User: The target is TsaE, a tRNA threonylcarbamoyladenosine biosynthesis protein from Gemmataceae: MTLDIPDLAATEAFGRRLGALLFRGAVVALVGPLGAGKTHLTRAIAGGLGVRNPAAVTSPTFVLIQEYPARLPVYHFDAYRLSGPREFADLGVDEYFAGDGVCVVEWADKVEPTLPAEQLRIVITAVDENRRRFELTAHGDRYAAVLAAL

The starting minibinder is: KTMDVVLYGEKDGDWVKLRILLPLNPDDEEANEELLEAVLEDIEEHYGEFFGDDSWRDEIREAYEEVFQ

A model of the two together, with the target as the first chain:
Amino acid sequence: MTLDIPDLAATEAFGRRLGALLFRGAVVALVGPLGAGKTHLTRAIAGGLGVRNPAAVTSPTFVLIQEYPARLPVYHFDAYRLSGPREFADLGVDEYFAGDGVCVVEWADKVEPTLPAEQLRIVITAVDENRRRFELTAHGDRYAAVLAAL
Amino acid sequence: KTMDVVLYGEKDGDWVKLRILLPLNPDDEEANEELLEAVLEDIEEHYGEFFGDDSWRDEIREAYEEVFQ
């Protein structure tokens, strides 16, 4: 599924809709270059899950895992500073993936071998200053149902 | 060596839990201190409003020092 996203407001609207459809144990893998909008989309997804203050969803350089209360706990991972999948695995991330919340992983391509095979993958590319293209791939039947409901 | 610390912040009944992982070089104390200062500034910039006082800075400093004990 490929979506053309005209601006940040459309990213916010899409992310809120996606967050409303996510389920316990869902893993969302975000891939794209620096400045593509991964954190903005993460914030929108968190908002759709019911995080009270979505503005608190940021990606500071040195904060690796962030947890927010919501309809389901939101676990935000930023793999930018990680050397690779082994360092990610050493954090005990399997506990989060097997848990009761939603995991959103930025820079997911850096840690792909450590992620669950069943996931929602979103590749974000900048078309221009304002426009984005989201390429969504569902790995697993529950994620396919989420895409069908978008 | 790695500093691994968890912080809890709260504002207006809203909360956040942060896990900071900072790889440190035992052979380069000056580089480690620069990284630590950058961590403190980064957390202050993005989450400072979630902390009622500066005790989180002491918590991070203590965790940093424990890496080398």
């Amino acid at each position: 599924m490929t979506l053309d996203i005209p601006d940040l407001a459309a990213t916010e609207a899409f992310g809120r809709r996606l967050g409303a459809l996510l389920f316990r144990g869902a893993v969302v893998a975000l891939v794209g270059p620096l400045g593509a909008g991964k954190t903005h989309l993460t914030r929108a997804i968190a908002g759709g899950l019911g995080v009270r203050n979505p503005a608190a969803v940021t990606s500071p350089t040195f904060v690796l895992i962030q947890e927010y209360p919501a309809r389901l706990p939101v676990y935000h991972f930023d793999a930018y500073r990680l050397s690779g999948p082994r360092e990610f695995a050493d954090l005990g991330v399997d506990e989060y993936f097997a848990g009761d919340g939603v995991c959103v992983v930025e820079w997911a391509d850096k840690v792909e071998p450590t992620l669950p095979a069943e996931q929602l993958r979103i590749v974000i590319t900048a078309v221009d200053e304002n426009r984005r293209r989201f390429e969504l791939t569902a790995h697993g039947d529950r994620y396919a149902a989420v895409l069908a409901a978008l | 060596k790695t500093m691994d610390v968890v912080l809890y912040g709260e504002k207006d009944g809203d909360w956040v839990k942060l896990r900071i992982l900072l790889p440190l070089n035992p052979d380069d104390e000056e580089a480690n201190e620069e990284l630590l200062e950058a961590v403190l500034e980064d957390i202050e910039e993005h989450y400072g409003e979630f902390f009622g006082d500066d005790s989180w800075r002491d918590e991070i400093r203590e965790a940093y020092e424990e890496v080398f004990q």

Where do they meet?

Reply: The binder's second strand pairs with the target strand from Leu64 to Tyr68, while its first helix covers the target loop bearing Pro60, Thr61 and Phe62. All structures and shifts in binding described here are computed, and no measurement confirms them.

User: What does Asp4Tyr do to the binder?

Reply: Asp4Tyr ranks about level with the parent sequence, meaning the best design so far, and is set aside. Neither side chain makes a lasting target contact from this spot on the first strand.

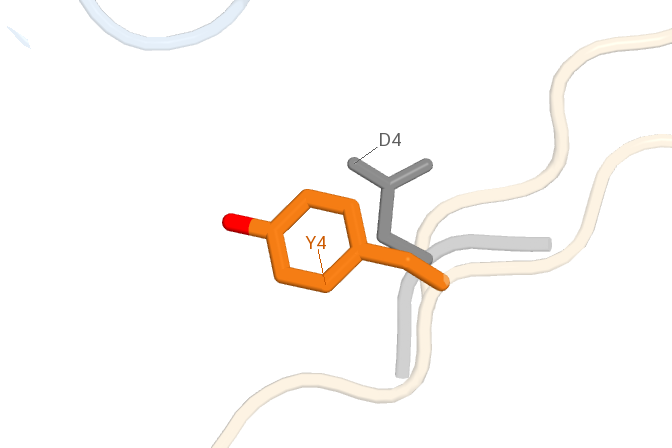
Asp4Tyr has no target residue near enough to draw; close-ups show old side chains in gray, new ones in orange and target residues in blue. Here and below, any dashes link polar atoms that lie close in one sampled model; only those that persist from model to model count as bonds in the text.

User: What about Asp4Tyr with Gly9Leu and Lys17Arg?

Reply: This mutant scores far above the parent sequence and replaces it. On the binder's second strand, Arg17 keeps the lysine's backbone hydrogen bond and salt bridge to target Glu67, while positions 4 and 9 still make no steady contact. Binder Ile20 gains packing against target Val63, and binder Phe50 against target Asn53 and Ala55, though some other contacts lapse. Since Asp4Tyr alone changes little, the gain seems to need at least one of its companions.

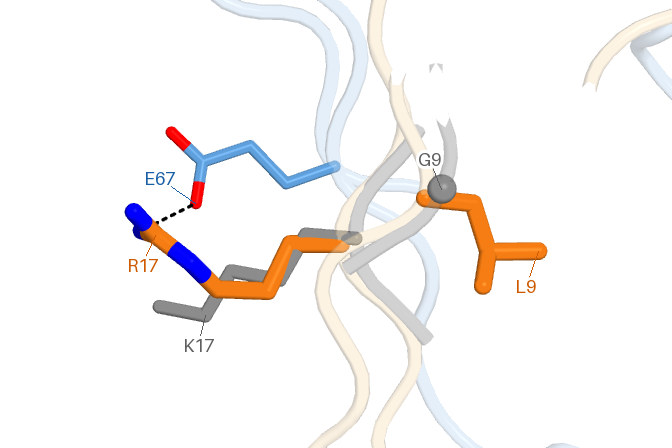
Lys17Arg and Gly9Leu, with target Glu67.

User: How does Arg19Val fare?

Reply: Arg19Val ranks about the same and is not kept. Valine preserves the strand's backbone bonds to target Leu64 and Ile65 and still rests against Ile65, but loses arginine's hydrogen bond to the backbone of target Leu91. That bond appears dispensable.

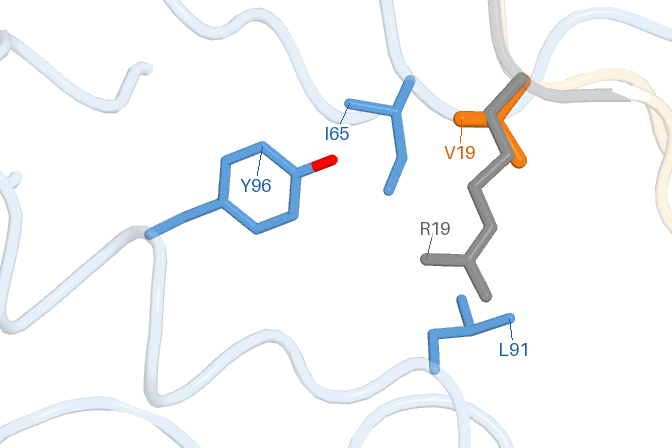
Arg19Val, with target Ile65, Leu91 and Tyr96.

User: And Val39Leu with His46Asn?

Reply: The pair ranks far worse, so the parent sequence stays. Both lie in the first helix and keep their contacts: Leu39 with target Phe62, and Asn46 with target Thr58 and Pro60. Binder Asp12 loses a backbone hydrogen bond to target Arg52, but the contacts do not readily explain so large a drop.

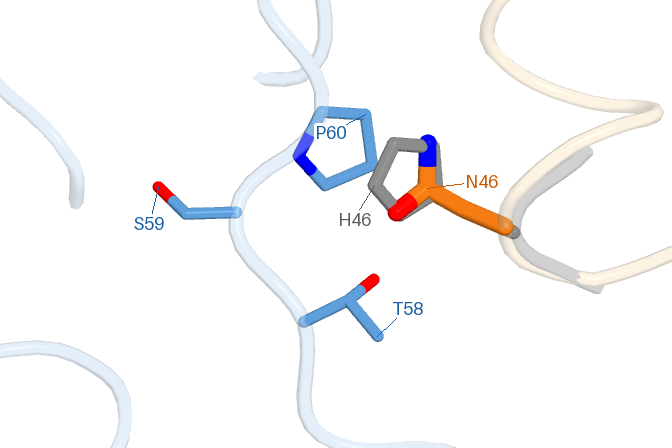
His46Asn, with target Thr58, Ser59 and Pro60.

User: What if His46Asn comes with Leu9Gly and Glu49Gln?

Reply: That combination scores below the parent sequence and is dropped. Asn46 still hydrogen-bonds to target Thr58 but no longer packs against it. Gln49 adds a bond to target Asn53, while binder Asp42 loses its bond to the backbone of target Phe62. Both mutants carrying Asn46 fall back, suggesting that histidine's ring fits this loop better, although glycine at position 9 could also loosen the binder's first strand.

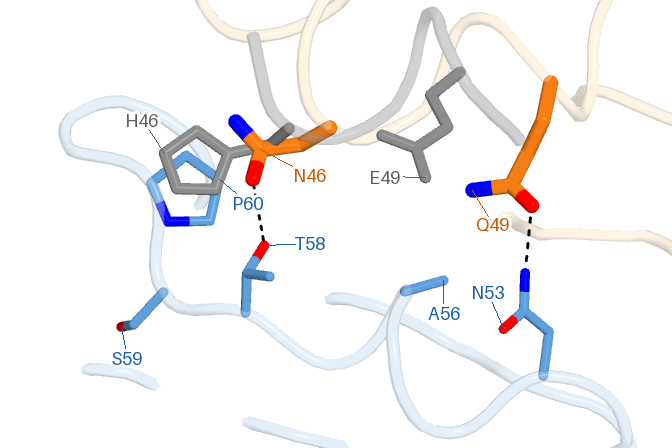
His46Asn and Glu49Gln, with target Asn53, Thr58 and Pro60.

User: How do Tyr47Phe, Ile60Val and Phe68Met do together?

Reply: They rank far worse and are not carried forward. Without its hydroxyl, binder residue 47 loses a hydrogen bond to target Gln66, though it stays against target Pro60. The other two edits sit in the binder's second helix, make no steady target contact, and might disturb its own packing. No single edit can be blamed.

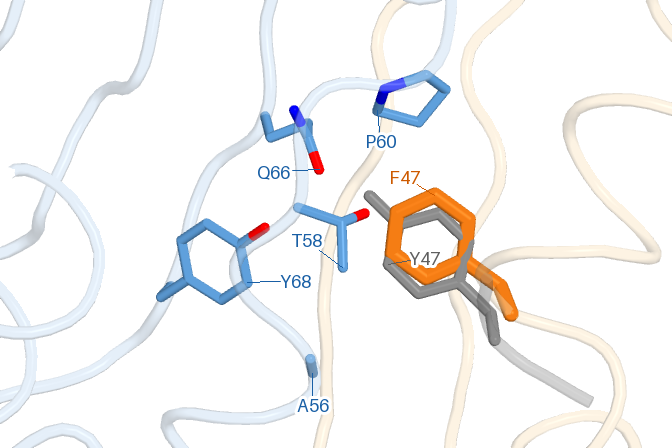
Tyr47Phe, with target Pro60, Gln66 and Tyr68.

User: What happens with Leu21Arg?

Reply: Leu21Arg ranks better, and this mutant becomes the parent sequence. The leucine, on the second strand, lies against target Leu64. Arginine instead forms a salt bridge with target Glu87 and a hydrogen bond to the backbone of target Arg81, while its own backbone pairs with target Phe62. Binder Tyr4 also gains a bond to that glutamate. A long, positive side chain probably helps by reaching polar partners that leucine cannot use.

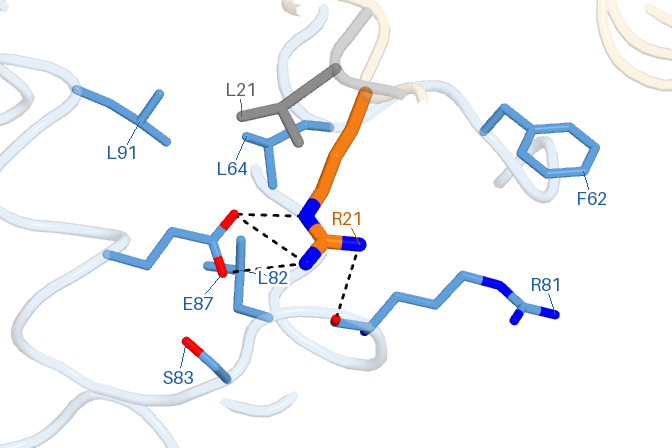
Leu21Arg, with target Phe62, Leu64, Arg81 and Glu87.

User: And Asp14Val with Trp15Arg?

Reply: These two score far below the parent sequence, which stands. At the start of the second strand, Val14 touches target Asn53 but gives up aspartate's hydrogen bond to it and its contact with target Arg52. Arg15 keeps tryptophan's packing against target Pro69, but not against Glu67. Losing either the acid beside an arginine or the broad aromatic ring could account for the fall.

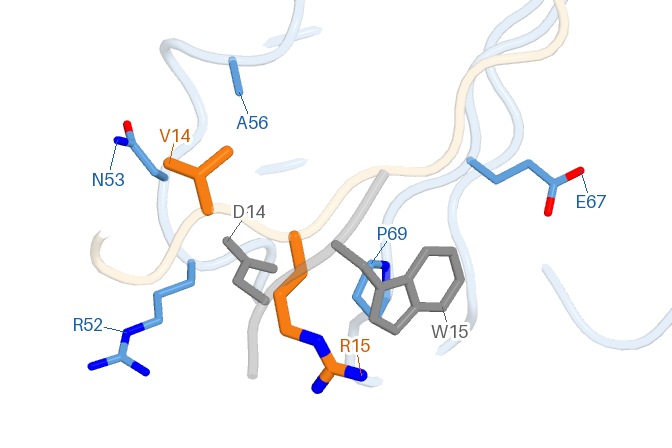
Trp15Arg and Asp14Val, with target Arg52, Asn53, Glu67 and Pro69.

User: What comes of Arg19Ile, Leu40Ile and Asp42Phe?

Reply: This mutant ranks far worse and is discarded. It cannot be placed reliably on the target, so its contacts are unknown. In the parent sequence, Asp42 on the first helix hydrogen-bonds to the backbone of target Thr61 and Phe62. Phenylalanine's side chain cannot do that, making it a plausible cause, though the edits are not separated.

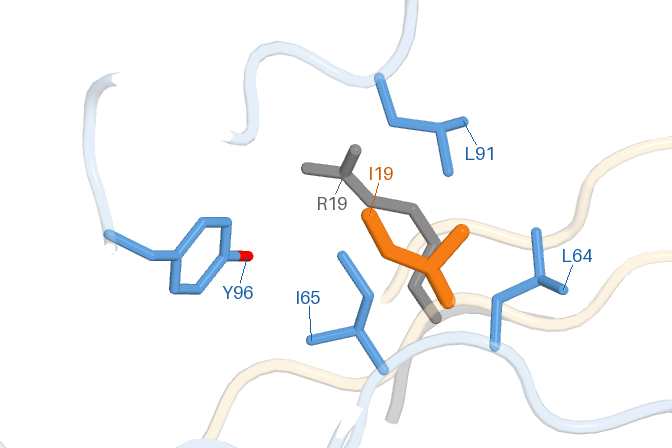
Arg19Ile, with target Leu64, Ile65, Leu91 and Tyr96.

User: How about Asp14Tyr with Asp42Ile?

Reply: The pair scores far below the parent sequence and is left behind. Ile42 still touches target Pro60 and Phe62, but the hydrogen bonds to that loop's backbone are gone. Tyr14 lies against target Arg52 and Asn53 without aspartate's bond to the latter. Packing seems a poor substitute for polar bonding at one or both positions.

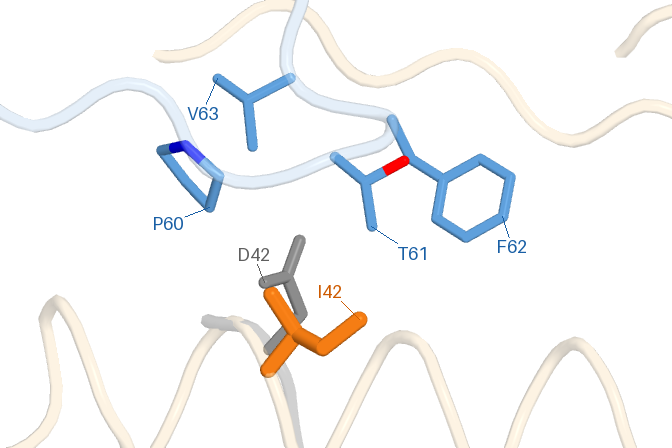
Asp42Ile, with target Pro60, Thr61 and Phe62.

User: What do Arg19Thr and Tyr47Phe give?

Reply: Together they score above the parent sequence, and both are adopted. Thr19, a branched residue well suited to strands, keeps the backbone pairing and the packing against target Ile65, while giving up the bond to target Leu91. Phe47 stays on target Pro60 and now packs against target Gln66 in place of hydrogen-bonding to it. Neither edit can take sole credit, but phenylalanine is evidently tolerated here, which points to the second-helix edits in its earlier mutant.

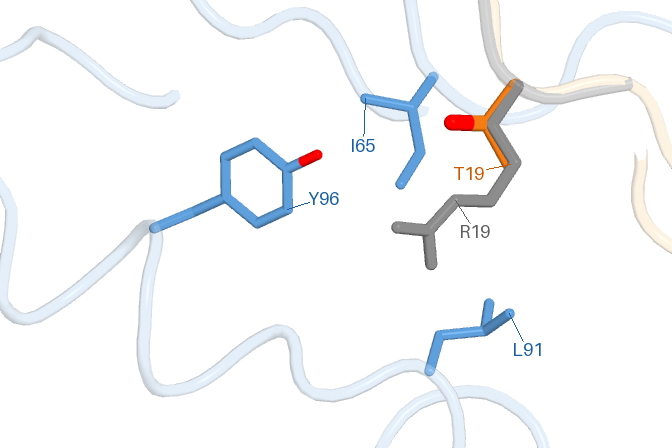
Arg19Thr, with target Ile65, Leu91 and Tyr96.

User: What is the effect of Lys11Asp?

Reply: Lys11Asp ranks far worse, so lysine stays. From the first strand, lysine only grazes target Arg52, whereas aspartate touches and hydrogen-bonds to target Asn53. Meanwhile binder Asp14 loses its own bond to that asparagine, and binder Trp15 loses its packing against target Pro69. The new acid may compete with its neighbor and unsettle this end of the sheet.

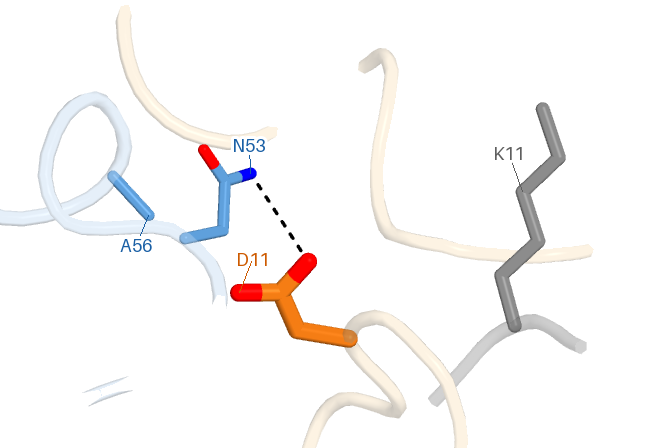
Lys11Asp, with the old binder overlaid on the new pose beside target Asn53 and Ala56.

User: And Thr19Val with Asp42Glu?

Reply: This mutant scores about level, leaving the parent sequence in place. Val19 makes the same strand contacts as threonine. Glu42 retains the bonds to the backbone of target Thr61 and Phe62 and adds another to Thr61, so the longer acid appears to do the same job.

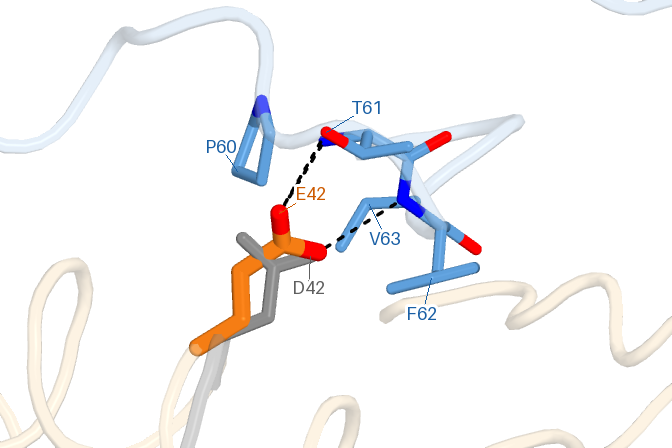
Asp42Glu, with target Pro60, Thr61 and Phe62.

User: What if Asp42Glu is paired with Val39Leu?

Reply: The two rank about the same as the parent sequence, and neither is kept. Leu39 meets target Phe62 as valine does, and Glu42 again holds the loop backbone. Tolerance of leucine here makes His46Asn the likelier culprit in their earlier pairing, although the surrounding sequence differs.

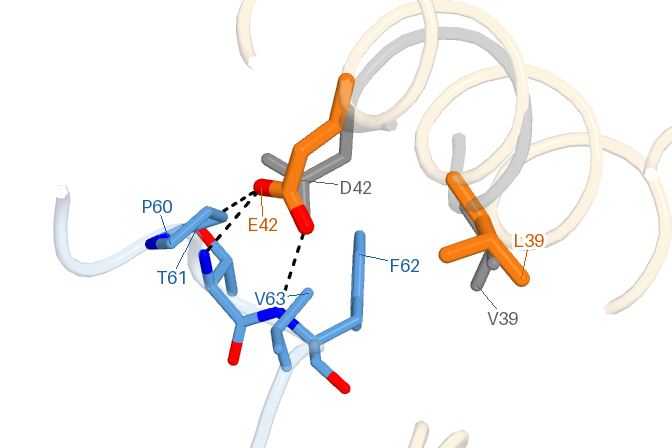
Asp42Glu and Val39Leu, with target Pro60 through Val63.

User: How does Glu44Arg compare?

Reply: Glu44Arg leaves the ranking essentially unchanged and is not adopted. Neither residue steadily contacts the target from this first-helix position, which probably explains why reversing the charge matters so little.

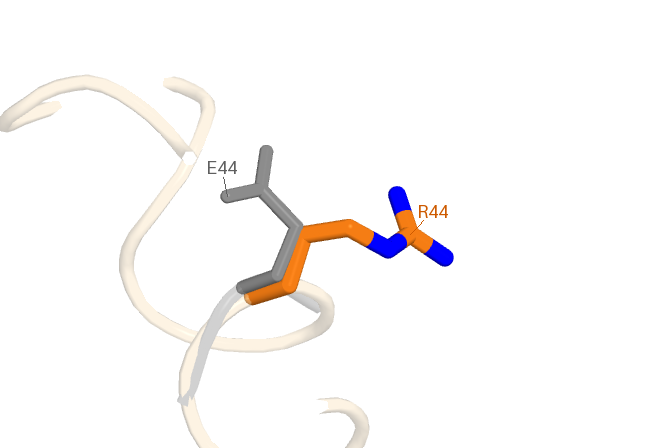
Glu44Arg, with no target residue near enough to draw.

User: And Asp42Glu alone?

Reply: Asp42Glu scores on a par with the parent sequence, so aspartate remains. The bonds to the loop backbone persist and the extra one to target Thr61 appears, while binder Ala38 and His46 lose packing against target Phe62 and Thr58, respectively. The carboxylate seems to matter more than the side chain's length.

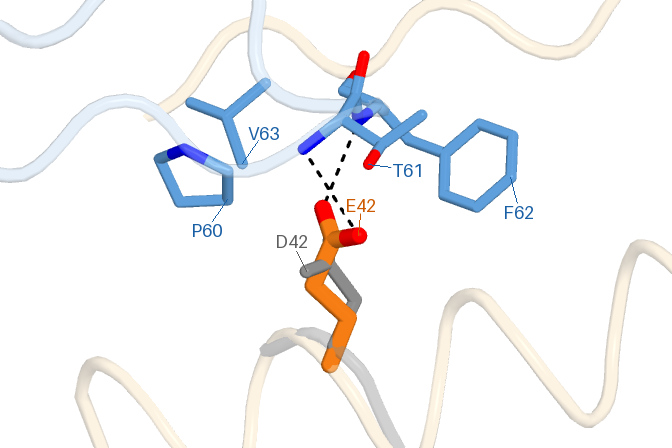
Asp42Glu, with target Pro60 through Val63.

User: Which design comes out best overall?

Reply: The one carrying Asp4Tyr, Gly9Leu, Lys17Arg, Arg19Thr, Leu21Arg and Tyr47Phe ranks far better than the start and has a confidently predicted interface. Its sequence is: KTMYVVLYLEKDGDWVRLTIRLPLNPDDEEANEELLEAVLEDIEEHFGEFFGDDSWRDEIREAYEEVFQ

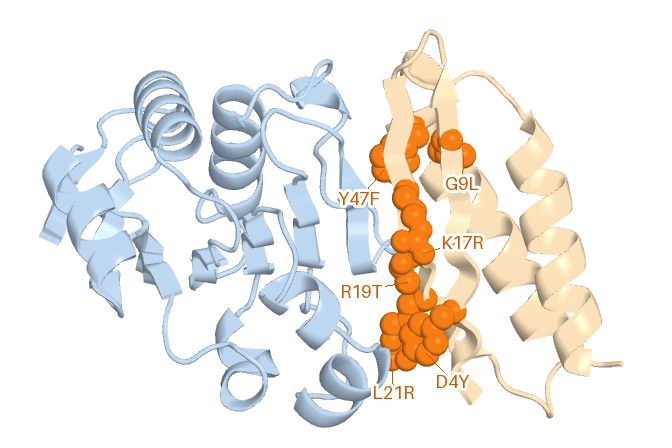
The final complex, with the target in pale blue, the binder in pale orange and side chains that differ from the start as orange spheres.

User: What does this target want from a binder?

Reply: The predictions favor a strand that pairs with target Leu64, Ile65 and Glu67. Along it, they favor a positive residue at binder position 17 facing target Glu67, and arginine at 21 reaching target Glu87. A small branched residue, threonine or valine, suffices at 19.

On the helix, they favor aspartate or glutamate at 42 to bond with the backbone of target Thr61 and Phe62. Nonpolar residues at 35, 38 and 39 surround that phenylalanine, while binder His46 and Phe47 cover target Pro60, and binder Phe50 covers target Ala55 and Ala56.

They disfavor aspartate at binder position 11, despite its added hydrogen bond. On evidence from combined edits only, they also argue against hydrophobic residues at 42, asparagine at 46, and replacing binder Asp14, Trp15, Ile60 or Phe68.